Biochemist: How does an antibody grip exposed strands and loops crowded with carboxylates, which water already solvates well? That is the problem posed by this bacterial DUF2283 domain-containing protein.

The target is: MKIEYDKEADALYIQLKEVRVFDNIDIEDGVTIDVDEKGHIIGIEILDATKKLSRESLSNIIIENLPIEKVETVTI

The starting antibody Fv is: VH: QVQLVQSGAEVKKPGASVKVSCKASGYTTDFYFINWVRQAPGQGLEWMGDILTNTGDTQYDKKFQGRVTMTRDTSISTAYMELSRLRSDDTAVYYCARINISFGLSSGMDVWGQGTTVTVSS VL: DIQMTQSPSFLSASVGDRVTITCRASQGISRKLAWYQQKPEKAPKRLIYAASTLQSGVPSRFSGSGSGTEFTLTISSLQPEDFATYYCQQNKGSLLTFGQGTKLEIK

Structural biologist: Every structure and change in binding here comes from a computer's assessment of predicted interfaces, with nothing measured. H: and L: mark the antibody's heavy and light chains, target residues have no prefix, and numbering is sequential along each chain.

Biochemist: What does H:D50Q/H:D57E do?

Structural biologist: H:Asp50 forms a salt bridge with Arg20, and the backbone of H:Asp57 hydrogen-bonds to the same arginine. The variant is predicted to be deleterious relative to the start. H:Gln50 hardly reaches Arg20, and H:Glu57 only rests against it. H:Gln59 gains a hydrogen bond there, probably a poor substitute for the charge pair.

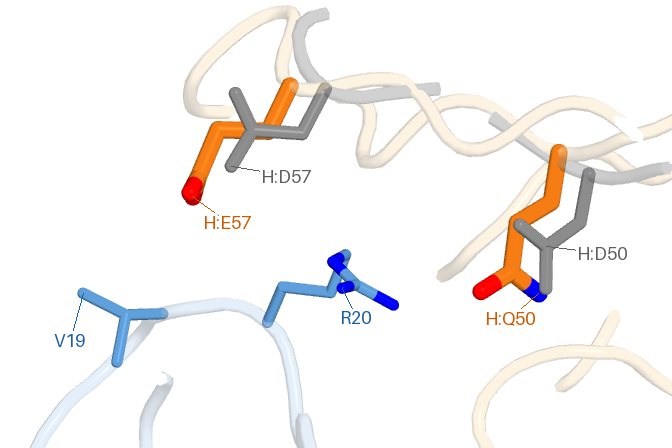
H:D50Q/H:D57E beside Val19 and Arg20, with old side chains gray, new ones orange and target residues blue. Dashes in these pictures mark polar contacts in a single prediction; a bond that most other predictions lack is treated as absent in the text.

Biochemist: And H:F31Q/L:K92Q?

Structural biologist: H:Phe31 lies against Gln15 and Glu18, while L:Lys92 hydrogen-bonds with Asn24 and pairs with Asp26. This is predicted to be deleterious compared with the start. H:Gln31 keeps only Glu18, and L:Gln92 loses the hydrogen bonds and salt bridge, plausibly the greater cost.

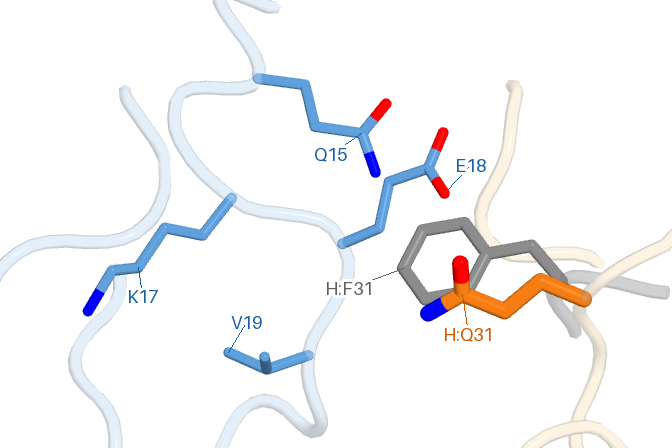
H:F31Q near Gln15 and Glu18.

Biochemist: How about H:S102Y/L:T53L?

Structural biologist: H:Ser102 hydrogen-bonds to Glu4, and L:Thr53 sits against Glu8 and Ala9. Replacing both is predicted to be deleterious, so the start remains the running best. The tyrosine reaches Lys2, Glu4, Tyr13 and Gln15, but the leucine leaves the Glu8 loop, and H:Asn54 loses its hydrogen bond to the Glu18 backbone. Such losses may outweigh the added packing.

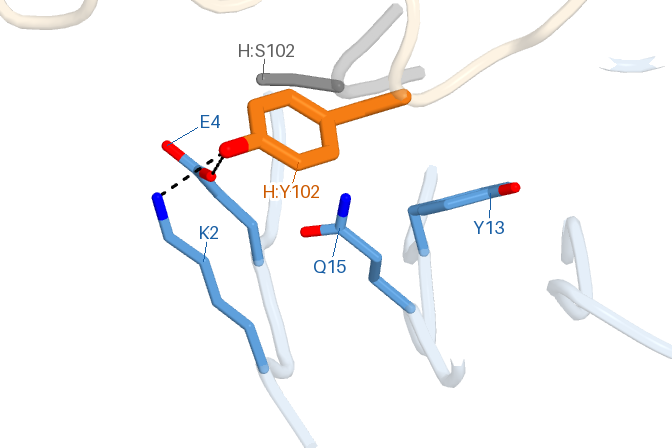
H:S102Y with Lys2, Glu4, Tyr13 and Gln15.

Biochemist: What happens with L:K32R/L:N91R?

Structural biologist: L:Lys32 touches Asn24, hydrogen-bonds to Thr32 and pairs with Glu45; L:Asn91 has no lasting target contact. The pair is predicted to be beneficial and becomes the running best. L:Arg32 now bridges to Asp26, L:Lys92 gains Asp23, and the L:Gly93 backbone takes over hydrogen bonding to Asn24. That rearranged network may explain the gain. L:Arg91 sits near the like-charged Arg20, so its contribution is unclear.

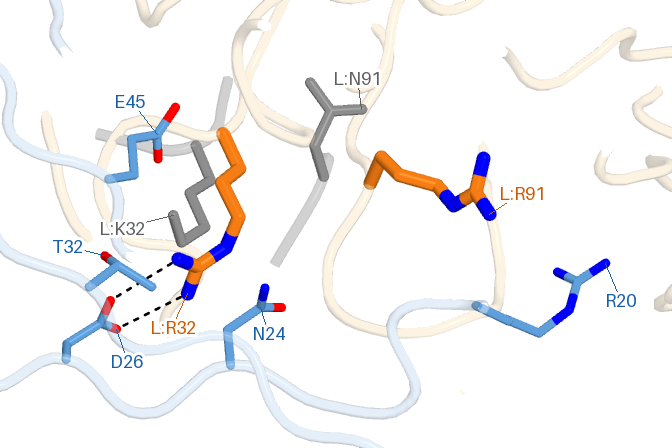
L:K32R/L:N91R among Arg20, Asn24, Asp26, Thr32 and Glu45.

Biochemist: Where does H:I101V/L:R32H lead?

Structural biologist: H:Ile101 only grazes Tyr13 and Gln15, whereas L:Arg32 lies on Asn24 and pairs with Asp26. Against the running best, the variant is predicted to be strongly deleterious. Valine remains peripheral, and histidine hydrogen-bonds to Asn24 but loses Asp26. Being shorter and mostly uncharged, it probably cannot stand in for arginine.

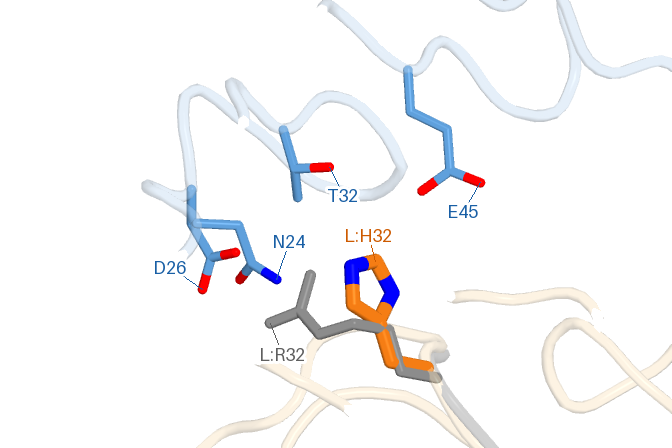
L:R32H near Asn24, Asp26 and Thr32.

Biochemist: And H:T58Q/L:R32Y?

Structural biologist: H:Thr58 just brushes Arg20, and L:Arg32 holds Asn24 and Asp26. These edits are predicted to be strongly deleterious too. H:Gln58 stays marginal, while the tyrosine meets Asn24 and hydrogen-bonds to Thr32. Both replacements of L:Arg32 forfeit the Asp26 salt bridge, suggesting that a neutral hydrogen bond is not enough.

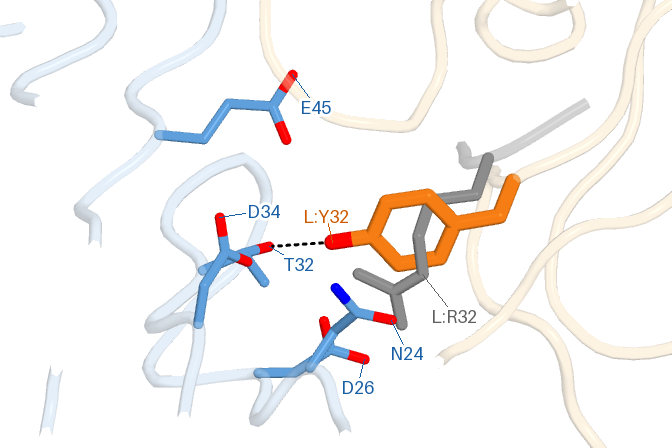
L:R32Y beside Asn24, Asp26 and Thr32.

Biochemist: What about H:F31L/L:T53K?

Structural biologist: H:Phe31 covers Gln15 and Glu18, and L:Thr53 contacts Glu8 and Ala9. The combination is predicted to be deleterious. Leucine retains only Glu18. Lysine gains a salt bridge to Asp48 and a hydrogen bond to the Ala9 backbone, but L:Tyr49 loses its hydrogen bonds to Asp6 and Glu8. The new charge pair may come at its neighbor's expense.

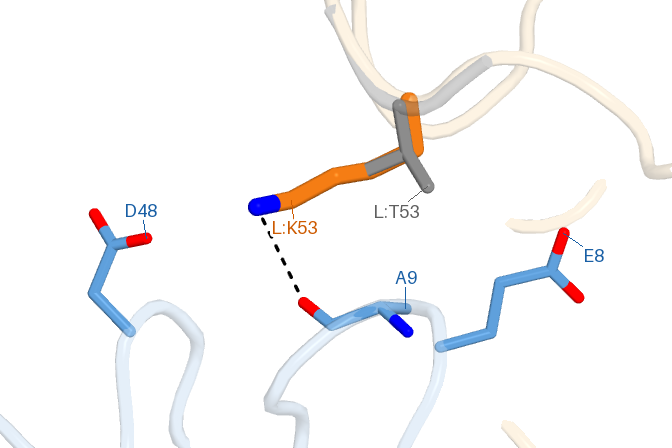
L:T53K with Glu8, Ala9 and Asp48.

Biochemist: How does H:F31V/H:I101T fare?

Structural biologist: These replace the ring lying on Gln15 and Glu18 and the isoleucine skimming Tyr13 and Gln15. The result is predicted to be neutral, and the running best stands. Both new side chains make only glancing contact. H:Phe31 thus seems dispensable, which points toward the partner edits in the earlier variants that replace it.

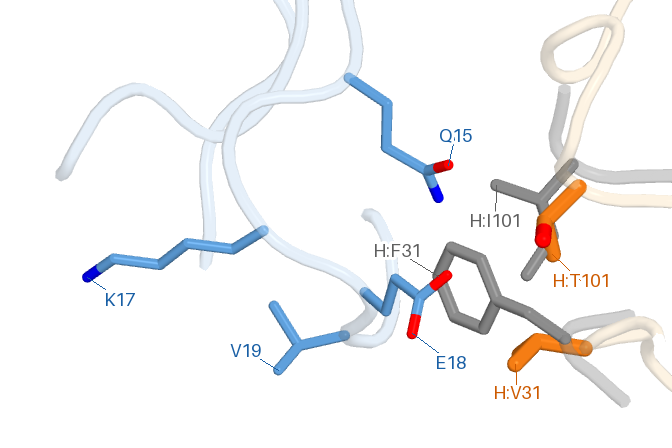
H:F31V/H:I101T near Gln15 and Glu18.

Biochemist: And H:F33Y/L:G93A?

Structural biologist: H:Phe33 leans on Arg20, and the L:Gly93 backbone hydrogen-bonds to Asn24. This pair is also predicted to be neutral and is not kept. Tyrosine adds a hydrogen bond to the Val21 backbone, and alanine touches Asp23 while preserving the Asn24 bond. L:Lys92 loses its bridge to Asp23, so gains and losses may cancel.

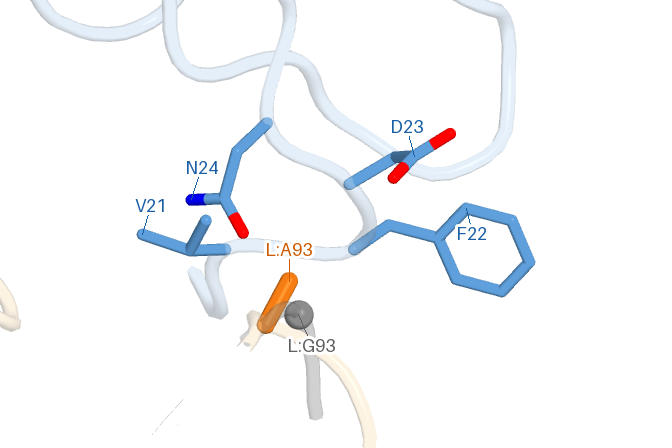
L:G93A beside Asp23 and Asn24.

Biochemist: What comes of H:I101L/L:G93K?

Structural biologist: H:Ile101 is at the fringe of Tyr13 and Gln15, and L:Gly93 supplies that backbone bond. Here the change is predicted to be deleterious. Leucine stays at the fringe. Lysine touches Asp23 without forming a salt bridge, and L:Lys92 again loses its own. Unlike alanine, lysine also gives up the Asn24 bond, which may be the difference.

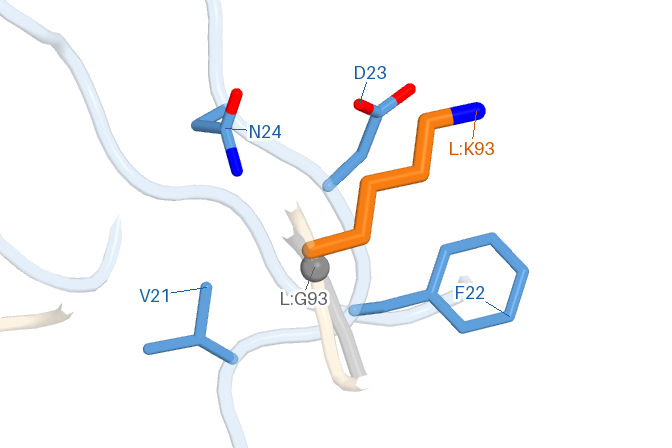
L:G93K beside Asp23 and Asn24.

Biochemist: How about H:F103R/L:Y49W?

Structural biologist: H:Phe103 rests on Asp6. L:Tyr49 hydrogen-bonds to Asp6 and Glu8 and also touches Ala9. Together the edits are predicted to be deleterious. Arginine forms salt bridges with Glu4 and Asp6, but tryptophan, lacking the hydroxyl, keeps only the packing. The new bridges may not repay the lost hydrogen bonds and the cost of stripping water from charges.

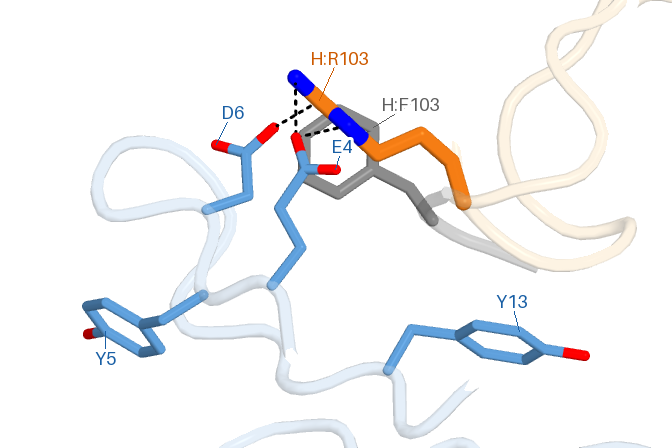
H:F103R with Glu4, Asp6 and Tyr13.

Biochemist: What does H:T55D/H:L105G do?

Structural biologist: H:Thr55 scarcely meets Glu18, and H:Leu105 lies against Val21. This variant is predicted to be beneficial and is carried forward as the running best. The aspartate merely brushes Val19 and the glycine has no stable contact, so neither explains it directly. However, H:Ser102 now reaches Tyr13, and H:Phe103 settles on Ala11 and Tyr13. Glycine may let the loop seat better, though its effect is not isolated.

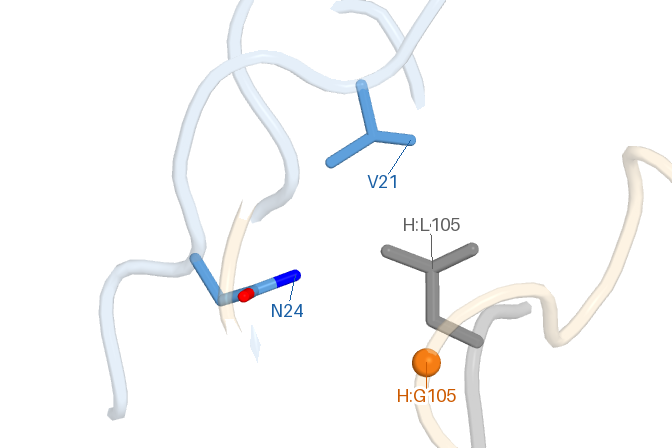
H:L105G near Val21 and Asn24.

Biochemist: And H:S102R/H:S106T?

Structural biologist: H:Ser102 hydrogen-bonds to Glu4 and touches Tyr13, while H:Ser106 hydrogen-bonds to Glu45. Changing both is predicted to be beneficial, giving a new running best. Threonine preserves the Glu45 bond. Arginine stretches across Lys2, Glu4, Tyr13 and Gln15, pairing with Glu4 and hydrogen-bonding to Gln15. Tyrosine covers the same residues in the earlier variant, so the charge pair may be what helps despite nearby Lys2, but the accompanying edits differ.

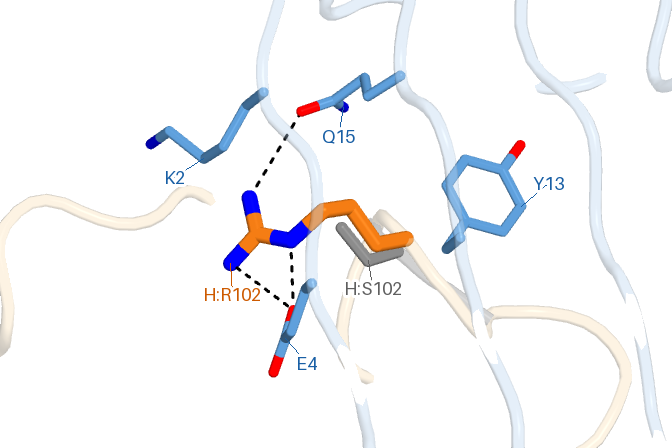
H:S102R with Lys2, Glu4, Tyr13 and Gln15.

Biochemist: What happens with H:N54F/H:F103H?

Structural biologist: H:Asn54 hydrogen-bonds to the Glu18 backbone, and H:Phe103 now nestles among Glu4, Asp6, Ala11, Leu12, Tyr13 and Glu45. The variant is predicted to be deleterious. H:Phe54 offers packing in place of the hydrogen bond, and histidine only skims Tyr13 and Glu45. The smaller, more polar ring probably fills this patch poorly.

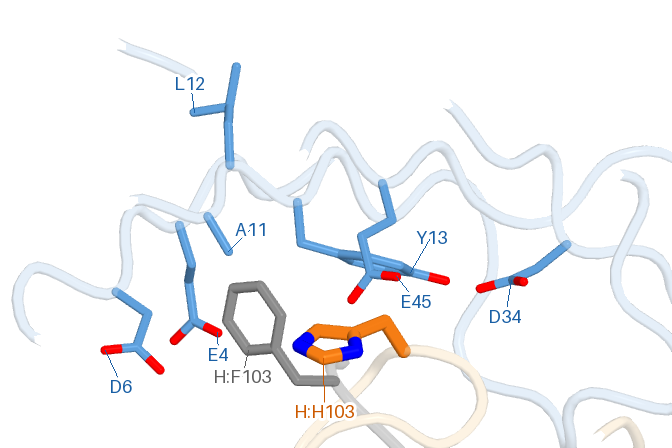
H:F103H among Glu4, Asp6, Ala11, Leu12, Tyr13 and Glu45.

Biochemist: And H:L52E/H:F103W?

Structural biologist: H:Leu52 contacts Val19, and H:Phe103 occupies that same patch. These edits are predicted to be strongly deleterious. Glutamate abandons Val19 and hardly reaches Arg20. Tryptophan gains Tyr5 but loses Glu4, Leu12 and Glu45, and H:Asn54 loses its bond to Glu18. A charge at a nonpolar contact and an oversized ring could both contribute.

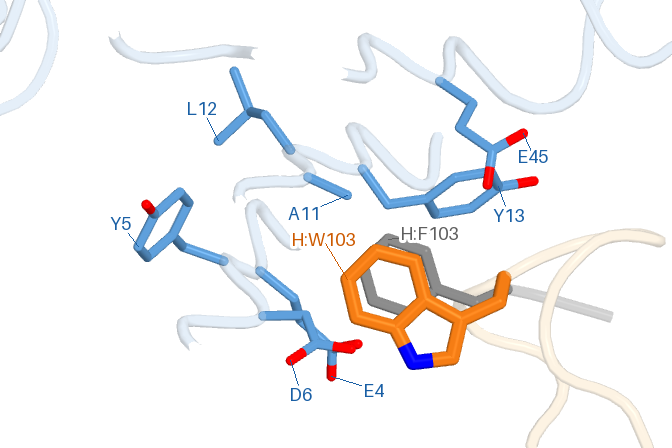
H:F103W among Tyr5, Asp6, Ala11 and Tyr13.

Biochemist: Which design is best overall?

Structural biologist: The one carrying L:K32R/L:N91R, H:T55D/H:L105G and H:S102R/H:S106T. Together they are predicted to be strongly beneficial relative to the start, and the interface is modelled with confidence.

Its sequence is: VH: QVQLVQSGAEVKKPGASVKVSCKASGYTTDFYFINWVRQAPGQGLEWMGDILTNDGDTQYDKKFQGRVTMTRDTSISTAYMELSRLRSDDTAVYYCARINIRFGGTSGMDVWGQGTTVTVSS VL: DIQMTQSPSFLSASVGDRVTITCRASQGISRRLAWYQQKPEKAPKRLIYAASTLQSGVPSRFSGSGSGTEFTLTISSLQPEDFATYYCQQRKGSLLTFGQGTKLEIK

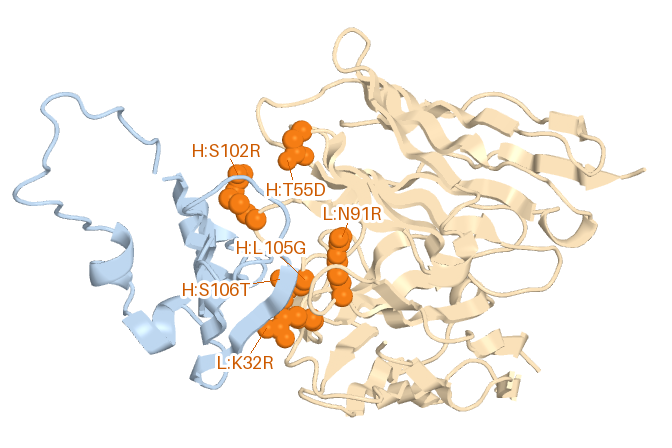
The whole final complex, with the target pale blue, the binder pale orange and side chains that differ from the start as orange spheres.

Biochemist: So what does this target want from a binder?

Structural biologist: The predictions favor well-placed charges around an aromatic anchor, although paired edits leave individual contributions uncertain. Arginines meet the acids: H:Arg102 at Glu4, L:Arg32 at Asp26, and the unedited L:Arg31 at Asp29 and Asp48. L:Lys92 pairs with Asp23, while H:Asp50 and H:Asp57 answer Arg20. H:Phe103 fits the patch around Ala11 and Tyr13, perhaps helped by a flexible H:Gly105, and H:Leu52 gives Val19 a nonpolar partner. Hydrogen bonds from L:Tyr49, H:Asn54, H:Thr106 and the backbone of a small residue at L:93 complete the interface.

H:31 and H:101 appear more tolerant. The predictions disfavor removing the charge at L:32 or H:50, replacing H:Phe103, and adding bulk or positive charge where existing hydrogen bonds are lost in exchange, even on so acidic a surface.